# Editing a nanobody against a DUF4224 domain-containing protein

Target, a DUF4224 domain-containing protein from Alcaligenaceae: MPETSILLKRPELEELTGTKQPLRMAAWLERRHWVYEPPERRGEIPKVSRQHFEDRMSGKSTTPRRSGPRVDFFLTS

Starting nanobody (both chains numbered sequentially): QVQLQESGGGLVQPGGSLRLSCAASGFISKGNARGWFRQAPGKEREFVAASIPSFGFTNYADSVKGRFTISTDNAKNTVYLQMNSLNSGDTAVYYCAARKTVDGYVRSAEDYDYWGQGTQVTVSS

Predicted structure:
């Protein structure tokens, strides 16, 4: 089964969530309303589809995107 | 604090090509989006292209798809925009931008934390 074509790999989840710990990864995903499957066994990472990642990054969704510090938009140059 | 500096703008003939560069003077994680926006006189700033290097992810505005290519050079901490088949509608100030966080729409300017000063691109006959 080609995990790279379907699910985000561990290094990608580490980059996305900022942590190497699967339970903290899941907590990060939950707080920001990502679609994922929780780990079922110790050491397993949460399962996040590559398509969901791409949809979230590329598509305008109804989610307001306030998952971290938000700086004001700068209009000056 | 990250500072972004665009370069490579200028005057070009219709149908011509130009390559913009955006050098960053601070750390931007490869998991964070960086992108290009542009603003023509009297118009709102619009999205052009974005990249999230760690994921091999790119996204383009429909008006530039197939003509523009965003790329990165990790060693130089630099983002590029290759612009081909330019037309008068591409005349604008082009801004490089980057986010501090991974989560967010790559097309929404309000989600970008760092901005360059802009570089002028002018397409004229």
């Amino acid at each position: 089964m080609p995990e790279t074509s379907i699910l985000l790999k561990r290094p990608e989840l580490e980059e996305l969530t900022g942590t190497k710990q699967p339970l903290r990864m899941a907590a990060w995903l939950e707080r920001r309303h990502w679609v994922y499957e929780p780990p079922e066994r110790r050491g397993e990472i949460p399962k996040v589809s590559r398509q969901h990642f791409e949809d979230r990054m590329s598509g305008k969704s109804t989610t307001p995107r306030r998952s971290g510090p938000r700086v004001d938009f700068f209009l000056t140059s | 604090q990250v500072q972004l500096q665009e370069s490579g703008g200028g005057l070009v003939q219709p149908g011509g090509s130009l390559r913009l560069s955006c050098a960053a003077s601070g750390f931007i994680s490869k998991g964070n989006a960086r992108g290009w926006f542009r603003q023509a006189p009297g118009k709102e700033r619009e999205f052009v292209a974005a990249s999230i290097p760690s994921f091999g992810f790119t996204n383009y505005a429909d008006s530039v798809k197939g003509r523009f290519t965003i790329s990165t050079d990790n060693a130089k901490n630099t983002v590029y925009l290759q612009m081909n088949s330019l037309n008068s509608g591409d005349t604008a100030v082009y801004y490089c931008a980057a986010r501090k966080t991974v989560d967010g729409y790559v097309r929404s300017a309000e989600d970008y934390d760092y901005w360059g000063q802009g570089t002028q691109v002018t397409v004229s006959s």

Nothing here was measured in a lab; all structures and binding effects were predicted by computation.

## Variant 1

The binder edits p.Ser29Arg + p.Phe55Arg were predicted to diminish binding. In CDR1, Ser29 had hydrogen-bonded to target Glu15, while Phe55 in CDR2 had rested against target Leu8, Glu12, Leu16 and Phe53. The variant could not be placed reliably. A charge on that largely hydrophobic patch may have been costly, though either edit could have been responsible.

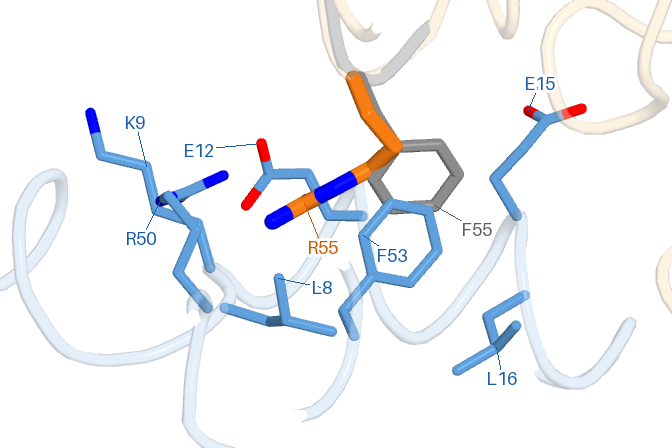
Binder p.Phe55Arg overlaid on the earlier pose near target Leu8, Leu16 and Phe53, with the old side chain gray, the new one orange and target residues blue. The close-ups each come from a single predicted structure, whose polar contacts are dashed; the text follows the consensus of the predictions, so the two can differ.

## Variant 2

With p.Tyr105Phe + p.Asp113Gly, both in CDR3, predicted binding was about unchanged. Tyr105 had lain against target Gly59, and phenylalanine also reached Ser58, suggesting that the hydroxyl mattered little. Position 113 made no lasting contact either way, and binder Ser54 lost its packing against target Glu15.

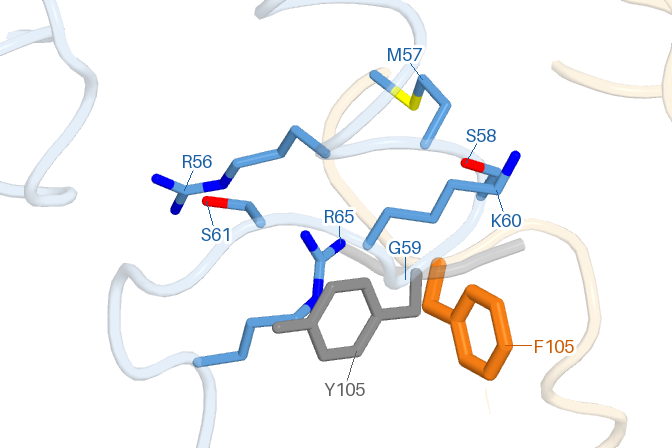
Binder p.Tyr105Phe beside target Ser58 and Gly59.

## Variant 3

The p.Ser29Ala + p.Asp103Phe variant was expected to be a weaker binder, and its placement was uncertain. Asp103 in CDR3 had formed a salt bridge with target Arg56 and nestled against Trp28, Arg32 and Trp34. Phenylalanine removed that charge, while alanine removed the hydroxyl that Ser29 offered target Glu15. Either loss could have hurt.

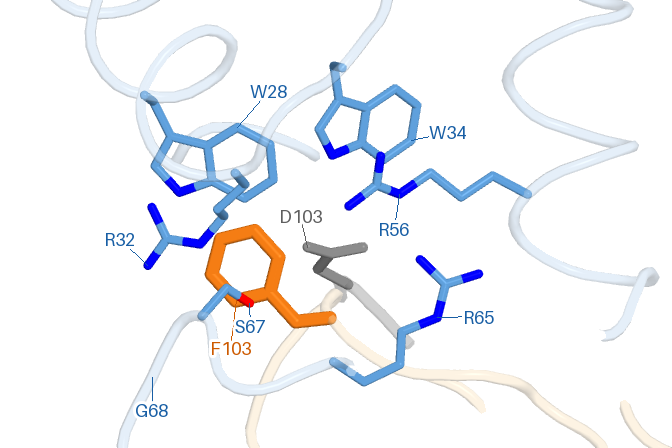
Binder p.Asp103Phe overlaid on the earlier pose near target Trp28, Arg32, Trp34 and Arg56.

## Variant 4

The pair p.Phe57Gln + p.Asp113Tyr came out behind in the prediction, with no dependable binding arrangement. Phe57 in CDR2 had covered target Phe53, Glu54, Met57 and Ser58. Since position 113 had no stable contact, trading that ring for a polar amide was the likelier cause.

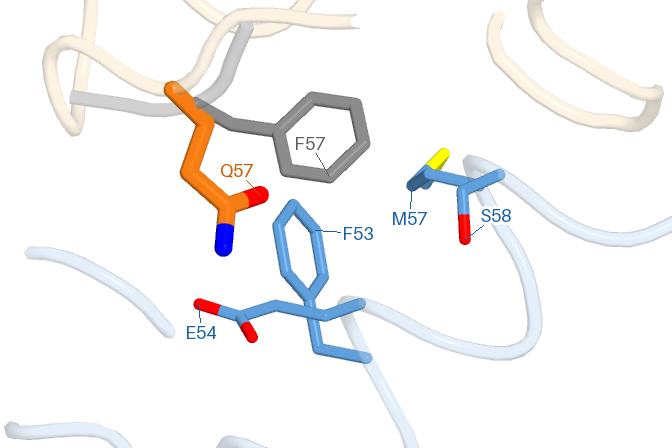
Binder p.Phe57Gln overlaid on the earlier pose near target Phe53, Glu54, Met57 and Ser58.

## Variant 5

In CDR3, p.Val102Phe + p.Tyr105Ser was predicted to bind far more tightly and became the running best. Val102 had touched target Leu16, whereas Phe102 leaned on Glu15. Ser105 only skimmed target residues Arg56 to Gly59. Binder Asn59 gained a hydrogen bond to target Ser58, and binder Phe55 let go of Leu16. Shifting bulk along the loop may have improved its seating, but neither edit could be credited alone.

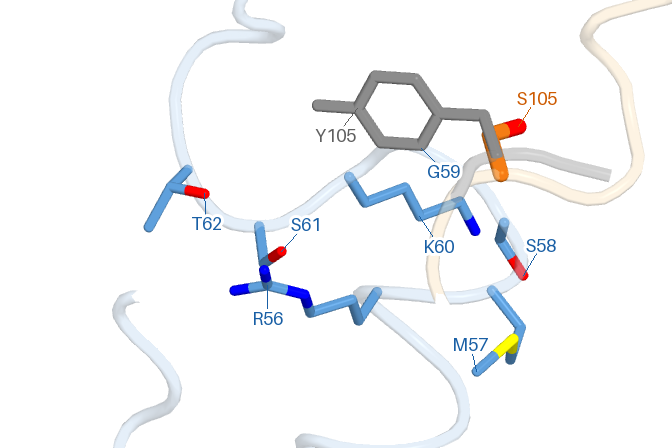
Binder p.Tyr105Ser alongside target Arg56, Met57, Ser58 and Gly59.

## Variant 6

Combining p.Ser54Glu + p.Phe55Leu in CDR2 was predicted to diminish binding sharply, and no trustworthy complex emerged. Ser54 had grazed target Glu12 and Glu15, which would tend to repel a glutamate. Leucine also lacked the broad ring that Phe55 had set against target Leu8, Glu12 and Phe53.

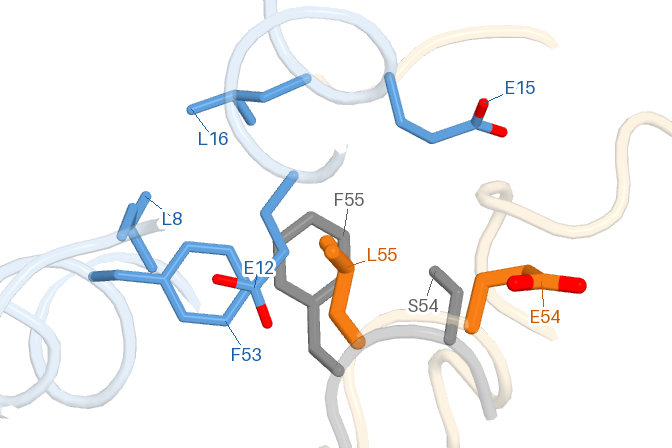
Binder p.Ser54Glu + p.Phe55Leu with target Leu8, Glu12, Glu15, Leu16 and Phe53.

## Variant 7

On its own, p.Ser29Arg was predicted to bind more weakly. Serine's hydrogen bond to target Glu15 became a salt bridge, so the contacts did not explain the decline. One possibility is that immobilizing and desolvating a long arginine cost more than the charge pair returned.

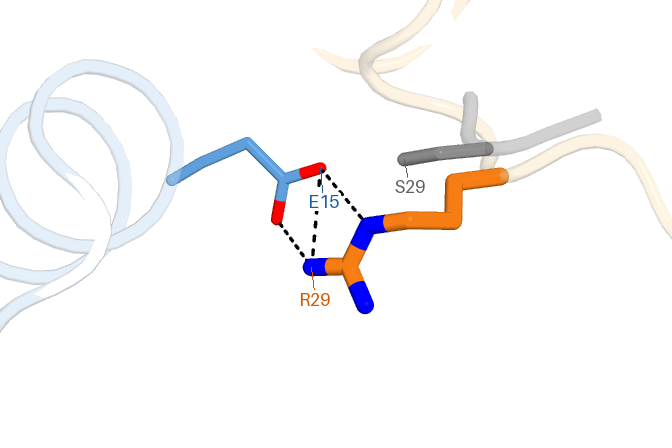
Binder p.Ser29Arg beside target Glu15.

## Variant 8

The CDR3 edits p.Gly104Ala + p.Ser105Ala fell far behind in the prediction. Gly104 had brushed target Arg56 and Met57, and alanine brushed only Met57. Position 105 kept the same faint contacts. These small shifts hardly accounted for the drop; the loop may have needed glycine's backbone freedom or serine's hydroxyl.

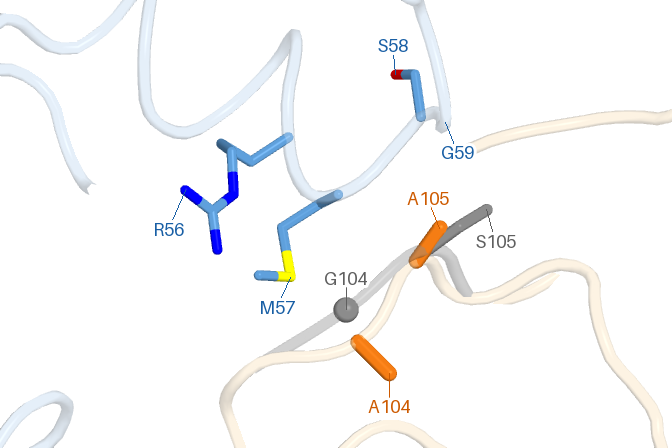
Binder p.Gly104Ala + p.Ser105Ala along target Arg56 to Gly59.

## Variant 9

The single edit p.Ser54Leu was predicted to boost binding and was kept in the running best. Where serine had scarcely reached target Glu12 and Glu15, leucine settled against both. Glutamates have nonpolar stems, and covering them probably outweighed the loss of binder Gly31's backbone hydrogen bond to Glu15.

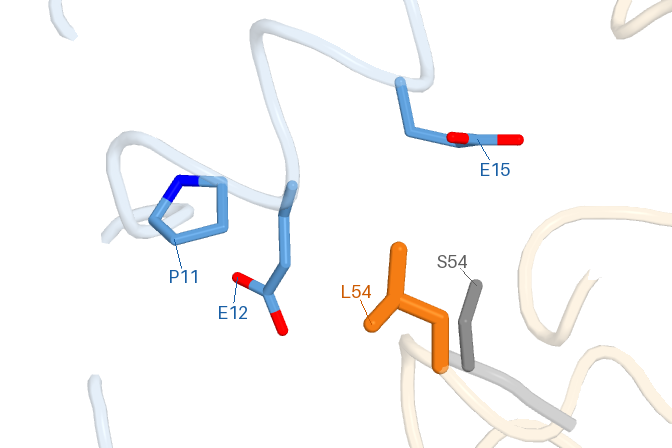
Binder p.Ser54Leu near target Pro11, Glu12 and Glu15.

## Variant 10

With p.Asp103Val, the design was expected to be a much weaker binder. In the running best, Asp103 formed a salt bridge with target Arg32. Valine could not, and made only glancing contact with target Met57. This isolated edit pointed to a need for negative charge here.

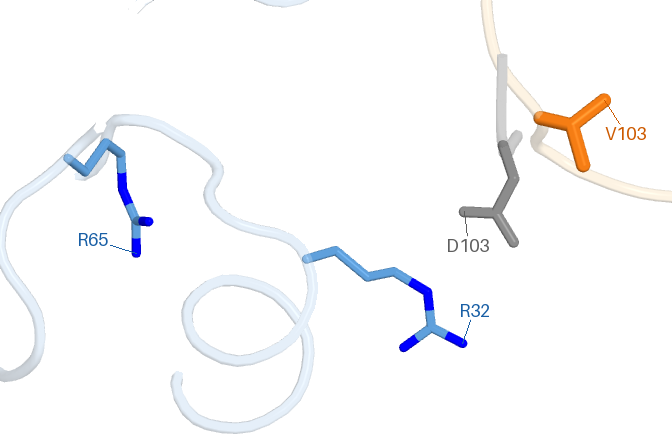
Binder p.Asp103Val near target Arg32 and Arg65.

## Variant 11

The p.Phe55Ile + p.Arg99Lys variant was far inferior by the score and lacked a reliable placement. Phe55 had sat against target Leu8, Glu12 and Phe53, while Arg99 in CDR3 had only grazed Met57. Branched isoleucine was probably a poor substitute for the flat ring, although lysine could also have disturbed the loop.

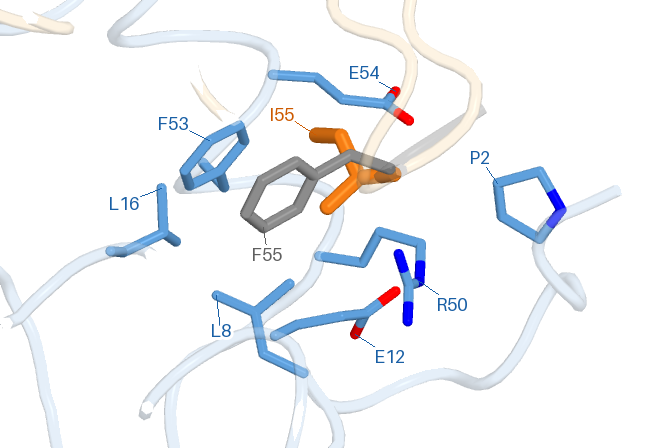
Binder p.Phe55Ile with target Leu8, Glu12, Leu16 and Phe53.

## Variant 12

For p.Ile52Val + p.Ser105Ile, the prediction was much weaker binding, with the complex left uncertain. Ile52 in CDR2 had pressed on target Met57, and in the running best Ser105 hydrogen-bonded to that residue's backbone. Shortening one side chain and stripping the other's hydroxyl plausibly loosened the hold on Met57.

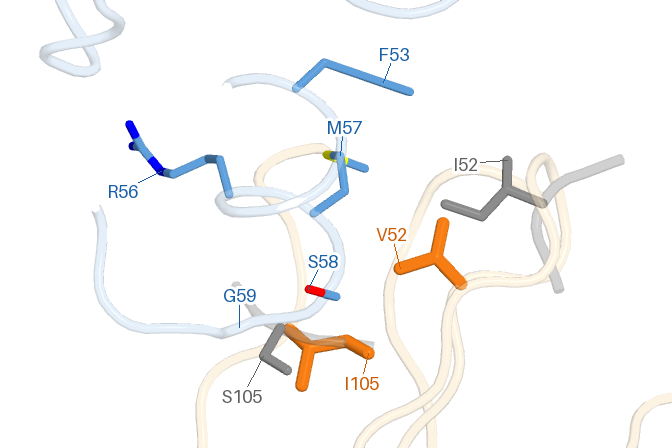
Binder p.Ile52Val + p.Ser105Ile around target Phe53, Met57 and Ser58.

## Variant 13

The edit p.Asp103Glu came out about level in the prediction and was not retained. Glutamate preserved the salt bridge with target Arg32, suggesting that charge mattered more than side-chain length.

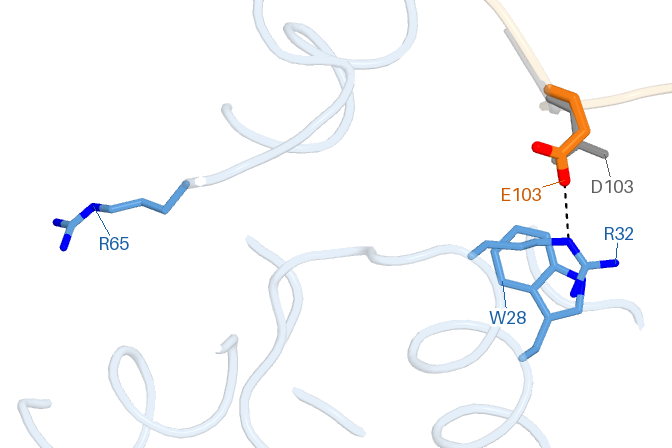
Binder p.Asp103Glu near target Trp28, Arg32 and Arg65.

## Variant 14

Together, p.Leu54Asp + p.Ser105Asp were predicted to bind more weakly. Asp54 lost leucine's contact with target Glu12 and brought a like charge close to Glu15. Asp105 lay against target Ser58 and Gly59 without serine's bond to Met57.

Binder Asn59 also lost its bond to target Ser58, and binder Phe102 left target Phe53 and Met57. Binder Gly31 regained its bond to Glu15 and binder Asp103 engaged target Trp28 and Trp34, apparently without making up the difference.

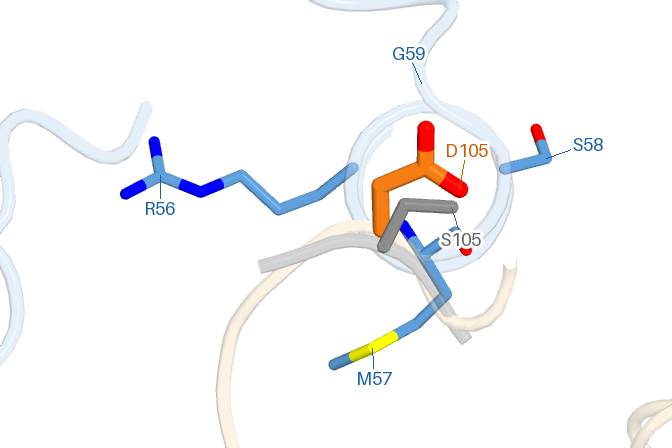
Binder p.Ser105Asp beside target Met57, Ser58 and Gly59.

## Variant 15

Alone, p.Phe102Leu was predicted to diminish binding. In the running best, Phe102 spanned target Glu15, Leu16, Phe53 and Met57; leucine kept only Leu16. Binder Ser105 lost its bond to Met57, while binder Asp103 gained packing against target Trp28 and Arg32 and a hydrogen bond to Trp34. Leucine seemed to cover too little of the patch.

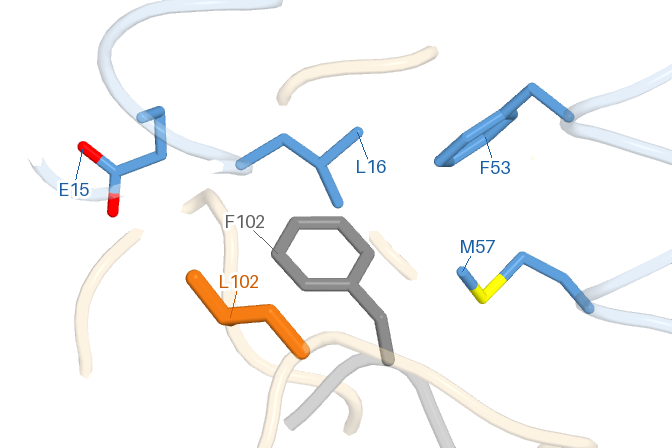
Binder p.Phe102Leu among target Glu15, Leu16, Phe53 and Met57.

## Variant 16

The CDR3 pair p.Phe102Pro + p.Ala109Glu left predicted binding roughly where it was. Proline touched target Leu16 and Trp28, and position 109 had no persistent contact before or after. Binder Asp103 and Ser105 changed contacts just as with Leu102, so coverage was not the whole story. Proline's rigidity, its reach to Trp28 or the added glutamate may have compensated.

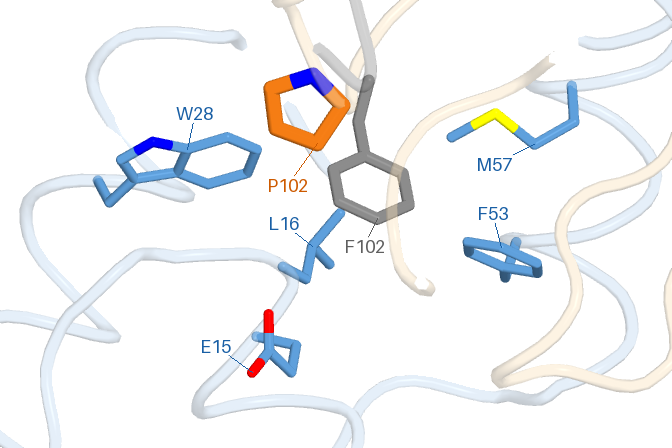
Binder p.Phe102Pro near target Leu16, Trp28, Phe53 and Met57.

## Variant 17

With p.Gly56Arg + p.Asp103Glu, the design was expected to be a stronger binder and became the running best. Glu103 kept the salt bridge with target Arg32. Because that edit alone had been neutral, the gain probably came from binder Arg56 in CDR2, or from the combination. Position 56 made no lasting contact as either residue, so the contacts left the gain unexplained.

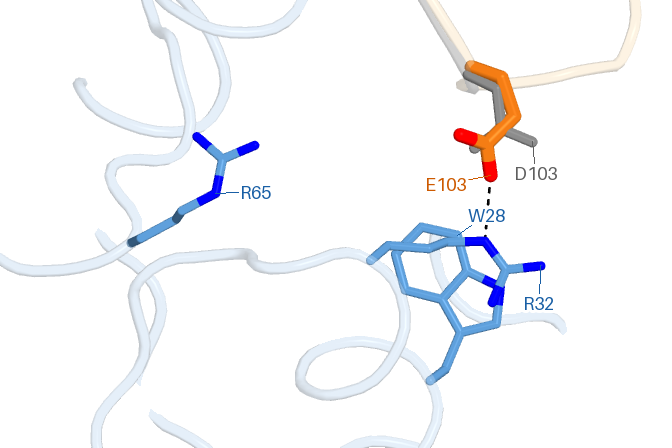
Binder p.Asp103Glu with target Trp28, Arg32 and Arg65.

## The best design

The best design overall carried p.Ser54Leu + p.Gly56Arg + p.Val102Phe + p.Asp103Glu + p.Tyr105Ser. It was predicted to bind far more tightly than the start, with a confidently modelled interface.

Final sequence: QVQLQESGGGLVQPGGSLRLSCAASGFISKGNARGWFRQAPGKEREFVAASIPLFRFTNYADSVKGRFTISTDNAKNTVYLQMNSLNSGDTAVYYCAARKTFEGSVRSAEDYDYWGQGTQVTVSS

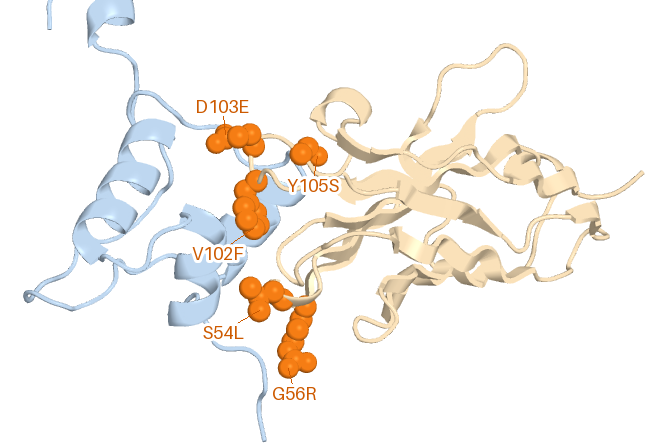
The whole final complex, with the target pale blue, the binder pale orange and side chains that differ from the start as orange spheres.

## What this target wants from a binder

The predictions favored hydrophobic cover over target Leu8, Leu16, Phe53 and Met57, supplied by binder Ile52, Phe55, Phe57 and Phe102. Every replacement at 52, 55 or 57 fared worse, though always alongside another edit. At 102, phenylalanine beat leucine, while proline paired with Glu109 held level.

Around that core, they favored leucine at binder position 54 against target Glu12 and Glu15, and an acid of either length at 103 facing target Arg32. Binder Ser29 hydrogen-bonded to target Glu15, Asn59 to target Ser58, and Ser105 and the Val106 backbone to the backbone of target Met57. Binder Arg56 was favored alongside Glu103, for reasons that remained unclear.

The predictions argued against arginine at binder position 29 and a nonpolar residue at 103. On the weaker evidence of paired edits, they also disfavored an acid at 54 and replacing the binder's Gly104 or Ser105.